# Side-chain swaps in a minibinder against a Helicobacter dihydroneopterin aldolase/epimerase domain protein

The starting design, a 63-residue minibinder, lay with its first strand along an exposed strand of the target, a dihydroneopterin aldolase/epimerase domain-containing protein from an unclassified Helicobacter.

Target sequence: MQFTLIIQDLKLKIIIGILESERLIPQEILLEGKITYEYTHSNFVDYIKIKDCIKKLLENNQYQLLEEALLDIIEKLKDHFQSIQSIKLSLKKLKITPDCTVGVEINHSF

Starting binder sequence: GVRPDRTSFTYRLRLRRPDGSILDLSVTIPAEYRERFAAYFYHPDPERKLELFRRGAAAVAAQ

Predicted complex (target, then binder):
């Protein structure tokens, strides 16, 4: 049986990016996604554990590229939750400038 | 591991122009083509970021 876990409106303030100011000043990012997995009695995917894994990775690694962060996150999630079949995950820099918001979404099937 | 042939990236840009208009664009690029467009997305100038969407959308539409 296939289930989809939905992540909405997860906001964090972290170091991410390649610009000098981005290496020094934490910025607000928005993370959202959908994780599809094979459900059996013994492999329920816990939203709280998913959120904590993502939060720790983003807070601890000071990623440079958004793609770098997304690739590492989906790989680590698969490692912790072997029943994951696909991940769609996005990161947006909400306030890179007053006039510009940018983001990247990864879509991957295992 | 993560496989390029099973991976795509969607790039999104929201830009408020001086006249108050909003551009809200996205383009989806297969992972193996990502490096062709990375210089546009990570360029600090918004007009260079817009080049990603001009070139990427045209290339994807031709496929």
């Amino acid at each position: 049986m296939q289930f989809t876990l939905i992540i909405q409106d997860l906001k964090l303030k972290i170091i991410i990016g390649i610009l000098e100011s981005e290496r020094l000043i934490p910025q607000e990012i928005l993370l959202e996604g959908k994780i599809t997995y094979e459900y059996t009695h013994s492999n329920f995917v816990d939203y709280i554990k998913i959120k904590d894994c993502i939060k720790k990775l983003l807070e601890n690694n000071q990623y440079q590229l958004l793609e770098e962060a997304l690739l590492d996150i989906i790989e680590k999630l698969k490692d912790h939750f072997q029943s994951i079949q696909s991940i769609k995950l996005s990161l947006k820099k909400l306030k890179i400038t007053p006039d510009c918001t940018v983001g990247v979404e990864i879509n991957h099937s295992f | 591991g993560v496989r390029p042939d099973r991976t795509s990236f969607t790039y999104r840009l929201r830009l408020r122009r001086p006249d108050g208009s909003i551009l809200d664009l996205s383009v989806t690029i297969p992972a193996e083509y990502r490096e062709r467009f990375a210089a546009y997305f990570y360029h600090p100038d918004p007009e260079r970021k817009l080049e990603l969407f001009r070139r990427g959308a045209a290339a994807v539409a031709a496929q």

Backbone hydrogen bonds joined binder residues 6–16 to the target from Asp99 to Phe110. Binder Phe9, Tyr11, Arg34 and Tyr42 gathered around Glu67 on a neighboring target helix. All structures and binding effects described here were computed, not measured. Each trial altered the best design so far, called the template, and was compared with it.

## 1. p.Thr7Asn

Binder Thr7 rested against target Ile106 and hydrogen-bonded to His108. Predicted affinity after p.Thr7Asn was sharply reduced. Asn7 kept those contacts, but binder Arg6 lost its bonds to target Ser109 and Phe110. Asparagine favors strands less than threonine does, which may have loosened this end of the pairing.

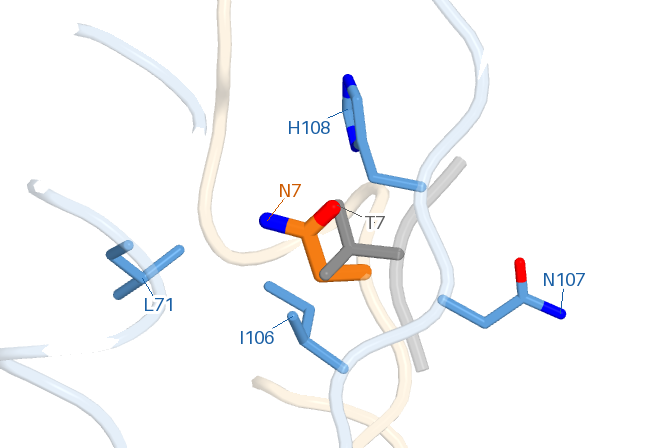
The p.Thr7Asn site near target Ile106 and His108, with the old side chain gray, the new one orange and target residues blue. Only one of the repeated predictions is pictured each time, with dashes for its possible hydrogen bonds; the text goes by what most predictions agree on, which may be fewer bonds.

## 2. p.Arg6Thr and p.Lys49Leu

Binder Arg6 bonded to target His108, Ser109 and Phe110, while Lys49 touched target Val102. Set against the template, the variant was predicted to bind far worse. Thr6 retained only the backbone bond to Ser109, Leu49 grazed target Cys100 and Val102, and binder Val2 lost its contacts. Neither swap could be blamed individually.

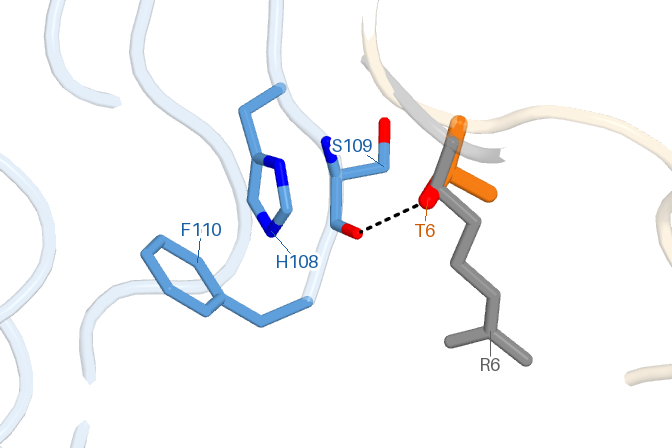
The p.Arg6Thr swap beside target His108, Ser109 and Phe110.

## 3. p.Glu32Arg and p.Phe41Thr

Binder Glu32 had no lasting target contact, whereas Phe41 lay against target Leu66, Val102, Gly103 and Val104. The variant bound worse in the model. Neither new residue held a contact, and binder Tyr42 lost its bond to the Leu66 backbone. Removing the ring plausibly cost hydrophobic packing, although the charge reversal may have contributed.

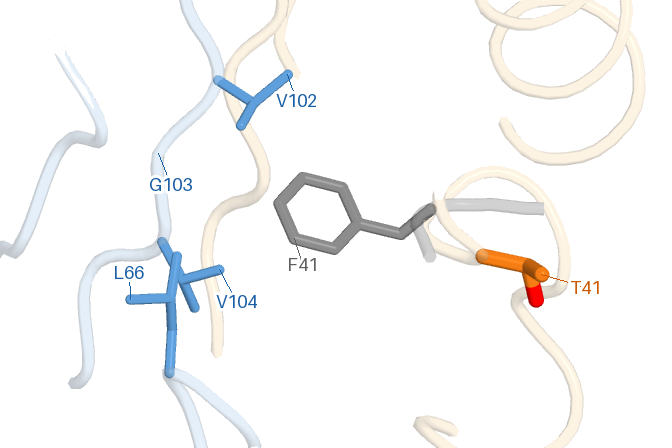
The p.Phe41Thr swap with target Leu66, Val102, Gly103 and Val104.

## 4. p.Arg16Gly

Binder Arg16 leaned on target Asp99 and paired with its backbone. The swap amounted to a neutral change in predicted binding, and the template stayed. Gly16 kept the backbone bond, suggesting that the arginine side chain had added little.

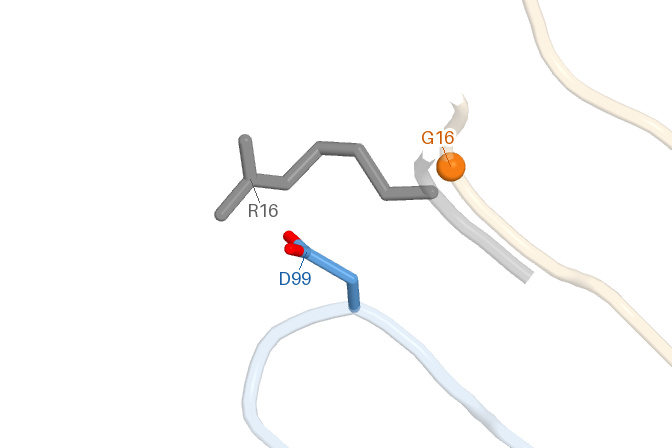
The p.Arg16Gly swap opposite target Asp99.

## 5. p.Pro4Leu and p.Arg12Tyr

Binder Pro4 made no persistent contact, and Arg12 made only a backbone bond to target Gly103. Given these swaps, the model expected improved binding, and both entered the template. Tyr12 kept the bond and settled against target Lys92, Gly103 and Glu105. Leu4 stayed clear of the target, while binder Arg3 gained a bond to target His108. The ring probably filled space above the glycine, although neither swap was tested alone.

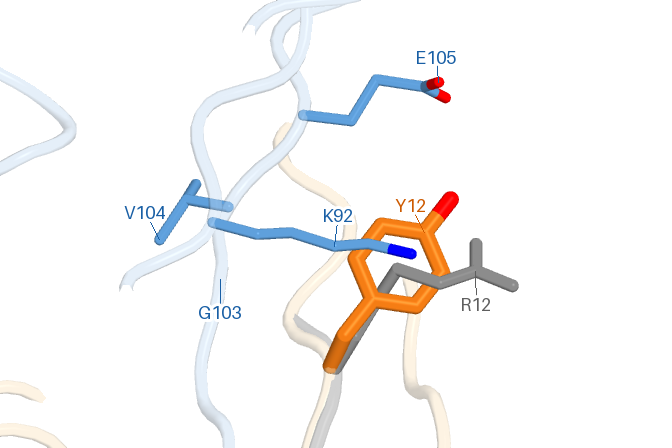
The p.Arg12Tyr swap with target Lys92, Gly103 and Glu105.

## 6. p.Tyr42Asn and p.Lys49Arg

Binder Tyr42 touched target Ile18 and Leu65 and hydrogen-bonded to Leu66 and Glu67; Lys49 touched target Val102. The computed call was much weaker binding. Asn42 kept Ile18 but bonded to target Lys93 instead, and Arg49 stayed against Val102. Binder Arg34 also lost Glu67, so reduced engagement of the target helix may have mattered.

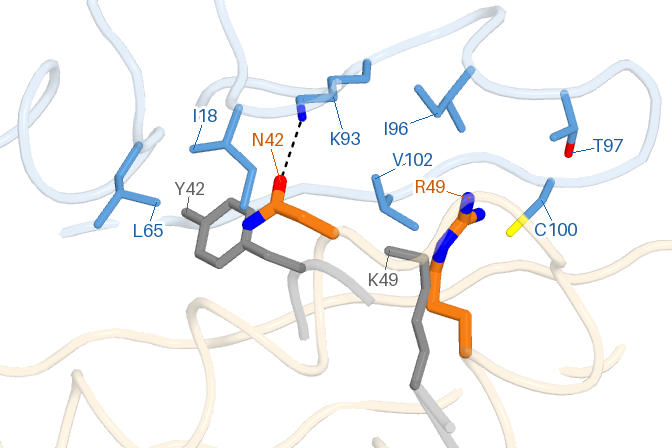
The p.Tyr42Asn and p.Lys49Arg swaps near target Ile18, Leu65, Lys93 and Val102.

## 7. p.Tyr12Glu

Binder Tyr12 covered target Lys92, Gly103 and Glu105. After p.Tyr12Glu, modelled affinity fell. Glu12 preserved the backbone bond and formed a salt bridge with Lys92, but the packing disappeared. The charge pair apparently could not replace a broad ring.

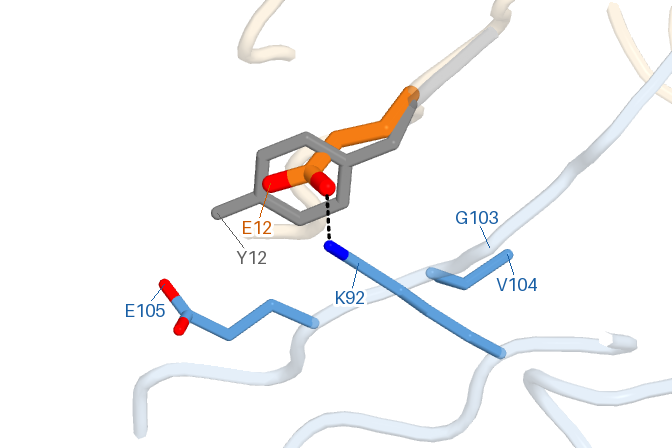
The p.Tyr12Glu swap with target Lys92, Gly103 and Glu105.

## 8. p.Tyr42Asn

This time binder Tyr42, which contacted target Ile18, Leu65, Leu66 and Glu67, was replaced alone. Against the template, predicted binding proved superior, and the swap was carried forward. Asn42 touched Leu65 and hydrogen-bonded to Glu67, while binder Leu13 gained target Val102. The smaller residue may have let the binder settle differently without giving up Glu67. The contrast with trial 6 implicated Arg49 in that loss, at least alongside Asn42.

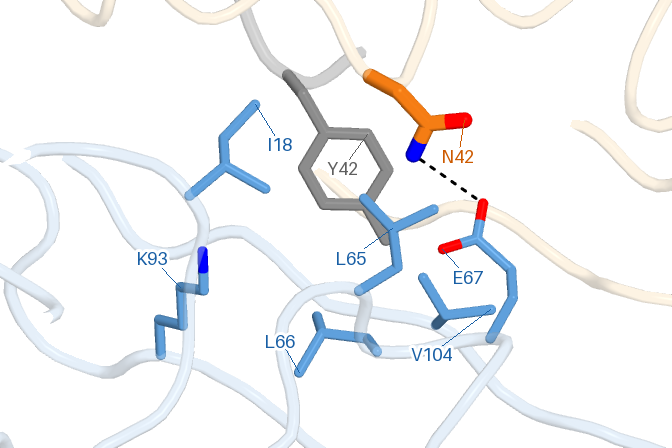
The p.Tyr42Asn swap near target Ile18, Leu65, Leu66 and Glu67.

## 9. p.Ser8Thr

Binder Ser8 paired through its backbone with target Asn107. The p.Ser8Thr variant was predicted to bind far more weakly. Thr8 kept that bond, yet binder Leu13 left target Cys100 and Val102, and Asn42 lost its bond to Glu67. The local contacts did not explain these distant changes.

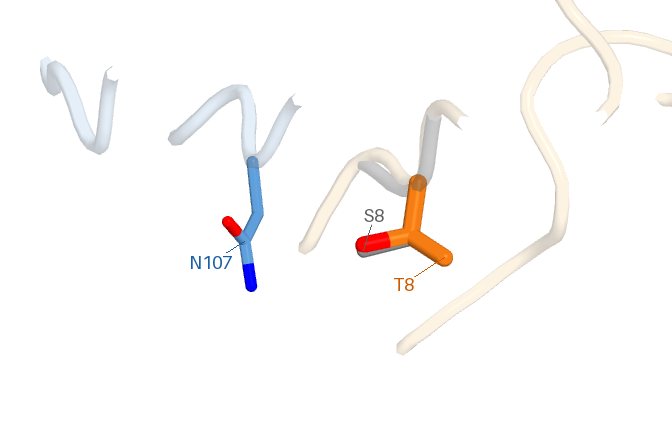
The p.Ser8Thr swap opposite target Asn107.

## 10. p.Arg34Tyr

Binder Arg34 lay against target Glu67. In the model, p.Arg34Tyr was a large downgrade to binding. Tyr34 touched Glu67 and also target Leu71, but binder Leu13 lost its packing and Arg6 its bond to target Ser109. The ring may have displaced the binder, and it removed a positive charge near an acidic surface.

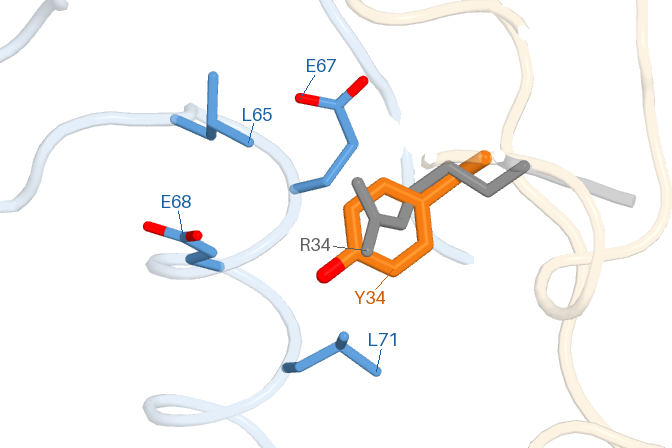
The p.Arg34Tyr swap near target Glu67, Glu68 and Leu71.

## 11. p.Val2Ile and p.Lys49Arg

Binder Val2 nestled against target Ile74, Glu75 and His108, while Lys49 now only brushed target Val102. With these swaps, expected binding was greatly diminished. Ile2 additionally reached target Leu71 and Phe110, and Arg49 rested on Val102, but binder Arg16 lost a bond to target Pro98. Arg49 was again suspect, though not isolated.

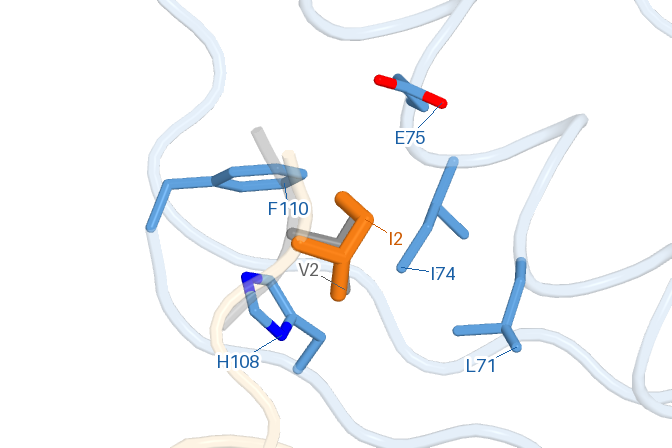
The p.Val2Ile swap among target Leu71, Ile74, Glu75, His108 and Phe110.

## 12. p.Arg6Ile and p.Tyr11Met

Binder Arg6 bonded to target Ser109 and Phe110; Tyr11 hydrogen-bonded to target Glu67 and lay against Val104. The prediction came out far worse. The variant could not be placed reliably on the target, so its contacts were unknown. Methionine lacks the hydroxyl that suited Glu67, a possible cause that could not be separated from the other swap.

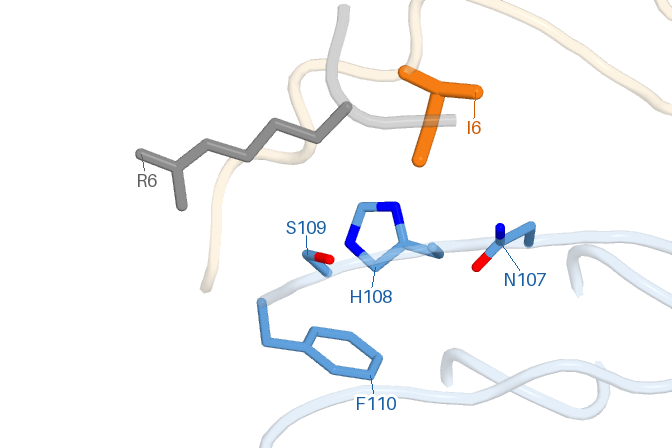
The p.Arg6Ile swap, laid onto the earlier design's pose, beside target His108, Ser109 and Phe110.

## 13. p.Arg6Gly and p.Ser8Thr

Binder Arg6 held target Ser109 and Phe110, and Ser8 paired with target Asn107. Computed affinity after both swaps was essentially unchanged, and the template stayed. Gly6 gave up its bonds and merely skimmed Asn107, Thr8 kept its pairing, and binder Thr7 gained packing against target His108. Arg6 was thus dispensable here, and the flexibility of glycine may have offset the penalty seen with Thr8 alone.

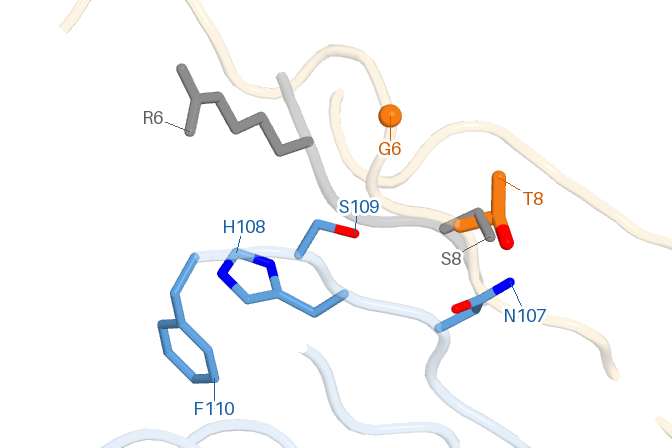
The p.Arg6Gly and p.Ser8Thr swaps along target Asn107 to Phe110.

## 14. p.Phe41Thr

In this template, binder Phe41 no longer touched the target consistently. Compared with the template, the p.Phe41Thr variant showed markedly inferior predicted binding. Thr41 grazed target Glu67, Lys93 and Val104, while binder Leu13 and Arg6 lost contacts along the target strand. The ring may have supported the binder's own shape, which would also fit trial 3.

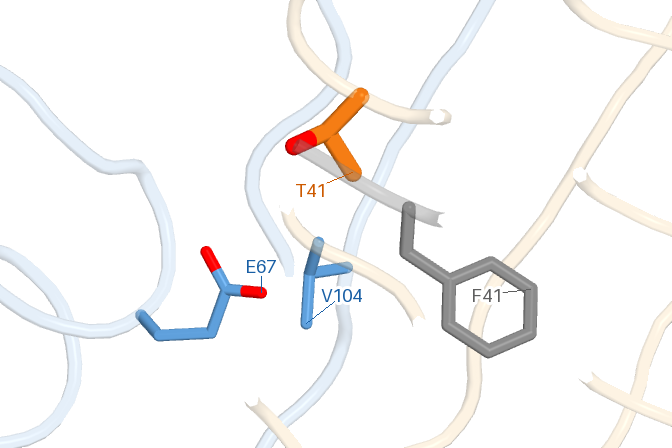
The p.Phe41Thr swap near target Glu67 and Val104, with the old binder laid onto the new pose.

## 15. p.Val2Ile and p.Ser8Thr

Binder Val2 touched target Ile74, Glu75 and His108, and Ser8 bonded to target Asn107. The variant was modelled to bind much worse. Ile2 again added target Leu71 and Phe110, and Thr8 stayed paired, but binder Leu13, Leu15 and Arg16 lost contacts with target residues 98–100. Thr8 alone had fared similarly, so Ile2 offered no evident rescue.

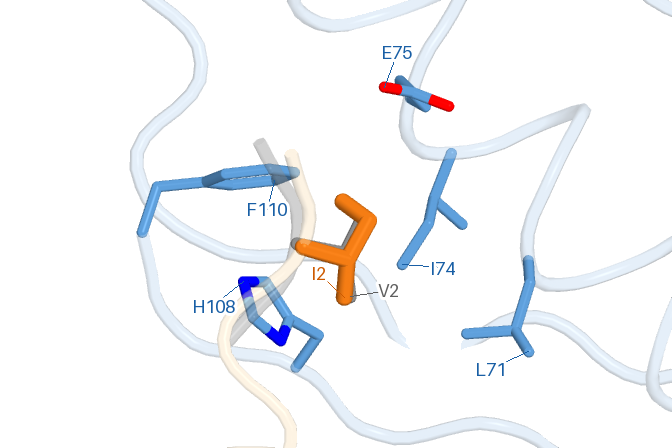
The p.Val2Ile swap with target Leu71, Ile74, Glu75, His108 and Phe110.

## 16. p.Tyr12His

Binder Tyr12 spanned target Lys92 and Gly103. The swap was a step down in predicted binding. His12 kept its backbone bond and its packing against Gly103 but lost Lys92. Together with the arginine and glutamate variants, this suggested that the site favored a ring large enough to reach both residues.

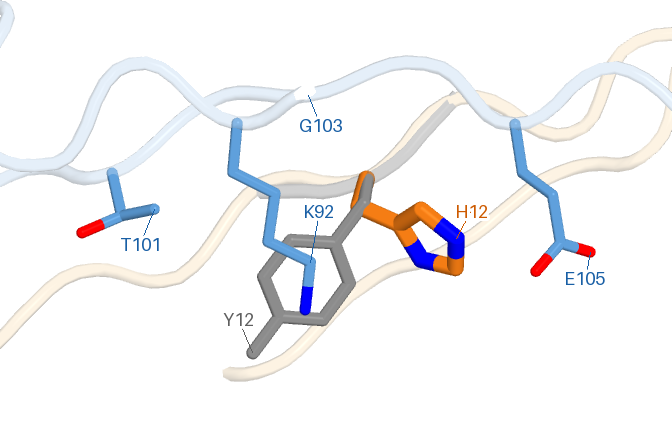
The p.Tyr12His swap with target Lys92, Gly103 and Glu105.

## 17. p.Val2Ile and p.Phe41Thr

Binder Val2 sat against target Ile74, Glu75 and His108, whereas Phe41 lacked a stable contact. Given this pair, the model expected diminished binding. Ile2 once more reached target Leu71 and Phe110, Thr41 brushed target Glu67, and binder Leu13 lost its packing. The decline was milder than with Thr41 alone, so Ile2 may have partly compensated.

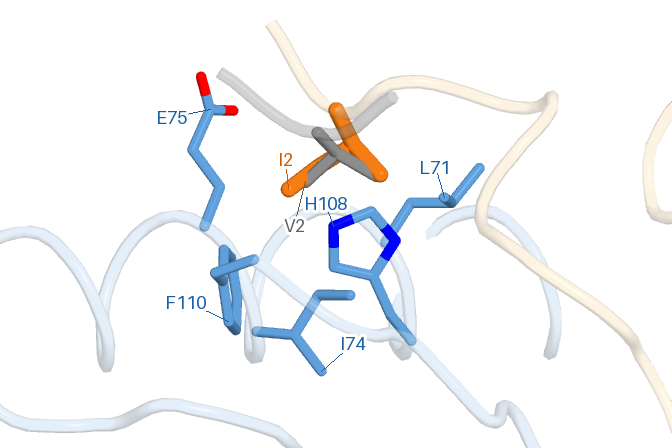
The p.Val2Ile swap surrounded by target Leu71, Ile74, Glu75, His108 and Phe110.

## 18. p.Arg14Asp

Binder Arg14 shared a backbone bond with target Thr101. The predicted verdict on p.Arg14Asp was far weaker binding. Asp14 kept the bond, but binder Leu13 lost target Val102 and Asn42 its bond to Glu67. Aspartate's poor fit to strands, or repulsion from target Asp99, may have been responsible.

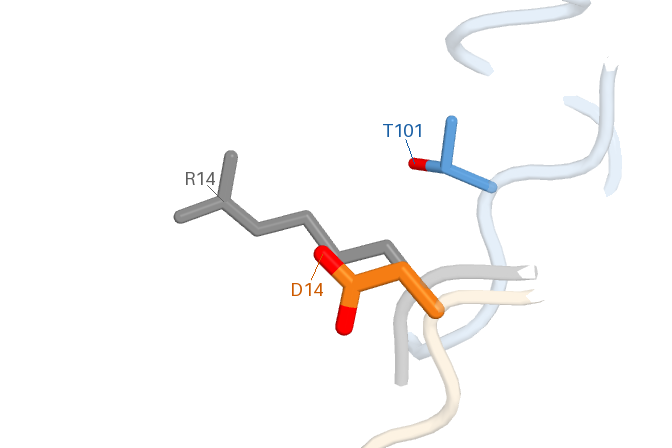
The p.Arg14Asp swap opposite target Thr101.

## The final design and what the target favored

The best design came from trial 8 and carried p.Pro4Leu, p.Arg12Tyr and p.Tyr42Asn. It was predicted to bind far better than the starting design, with a confidently modelled interface.

Final binder sequence: GVRLDRTSFTYYLRLRRPDGSILDLSVTIPAEYRERFAAYFNHPDPERKLELFRRGAAAVAAQ

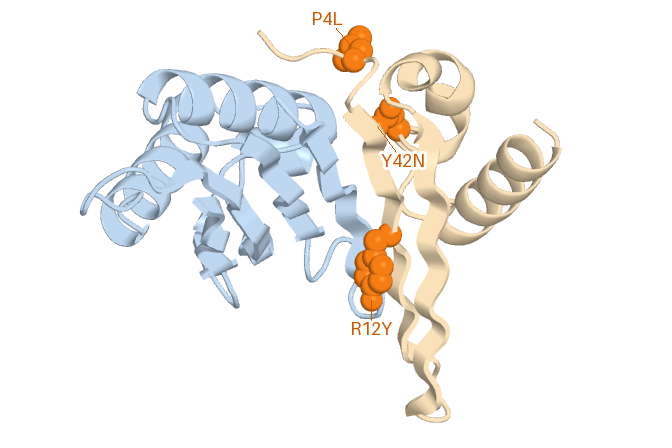
The final complex, with the target pale blue, the binder pale orange and side chains differing from the start as orange spheres.

The predictions favored a binder strand paired along target residues 99–110, with Thr7, Ser8 and Arg14 retained and a large ring at position 12 covering target Gly103 and Lys92. Hydrophobic Phe9 and Leu13 flanked that pairing, although neither was varied. Around target Glu67, the preferred design offered hydrogen bonds from Tyr11 and the small, polar Asn42, with positively charged Arg34 alongside. Phe41 was worth keeping even without direct contact, whereas the Arg16 side chain appeared expendable in the starting design.

The predictions disfavored Asn7, Asp14, Glu12, His12, Tyr34 and Thr41 in the binder, along with Thr8 unless Gly6 accompanied it. Arg49 appeared only in variants predicted to bind far worse. Added local contacts often failed to help when packing elsewhere along the paired strand was lost.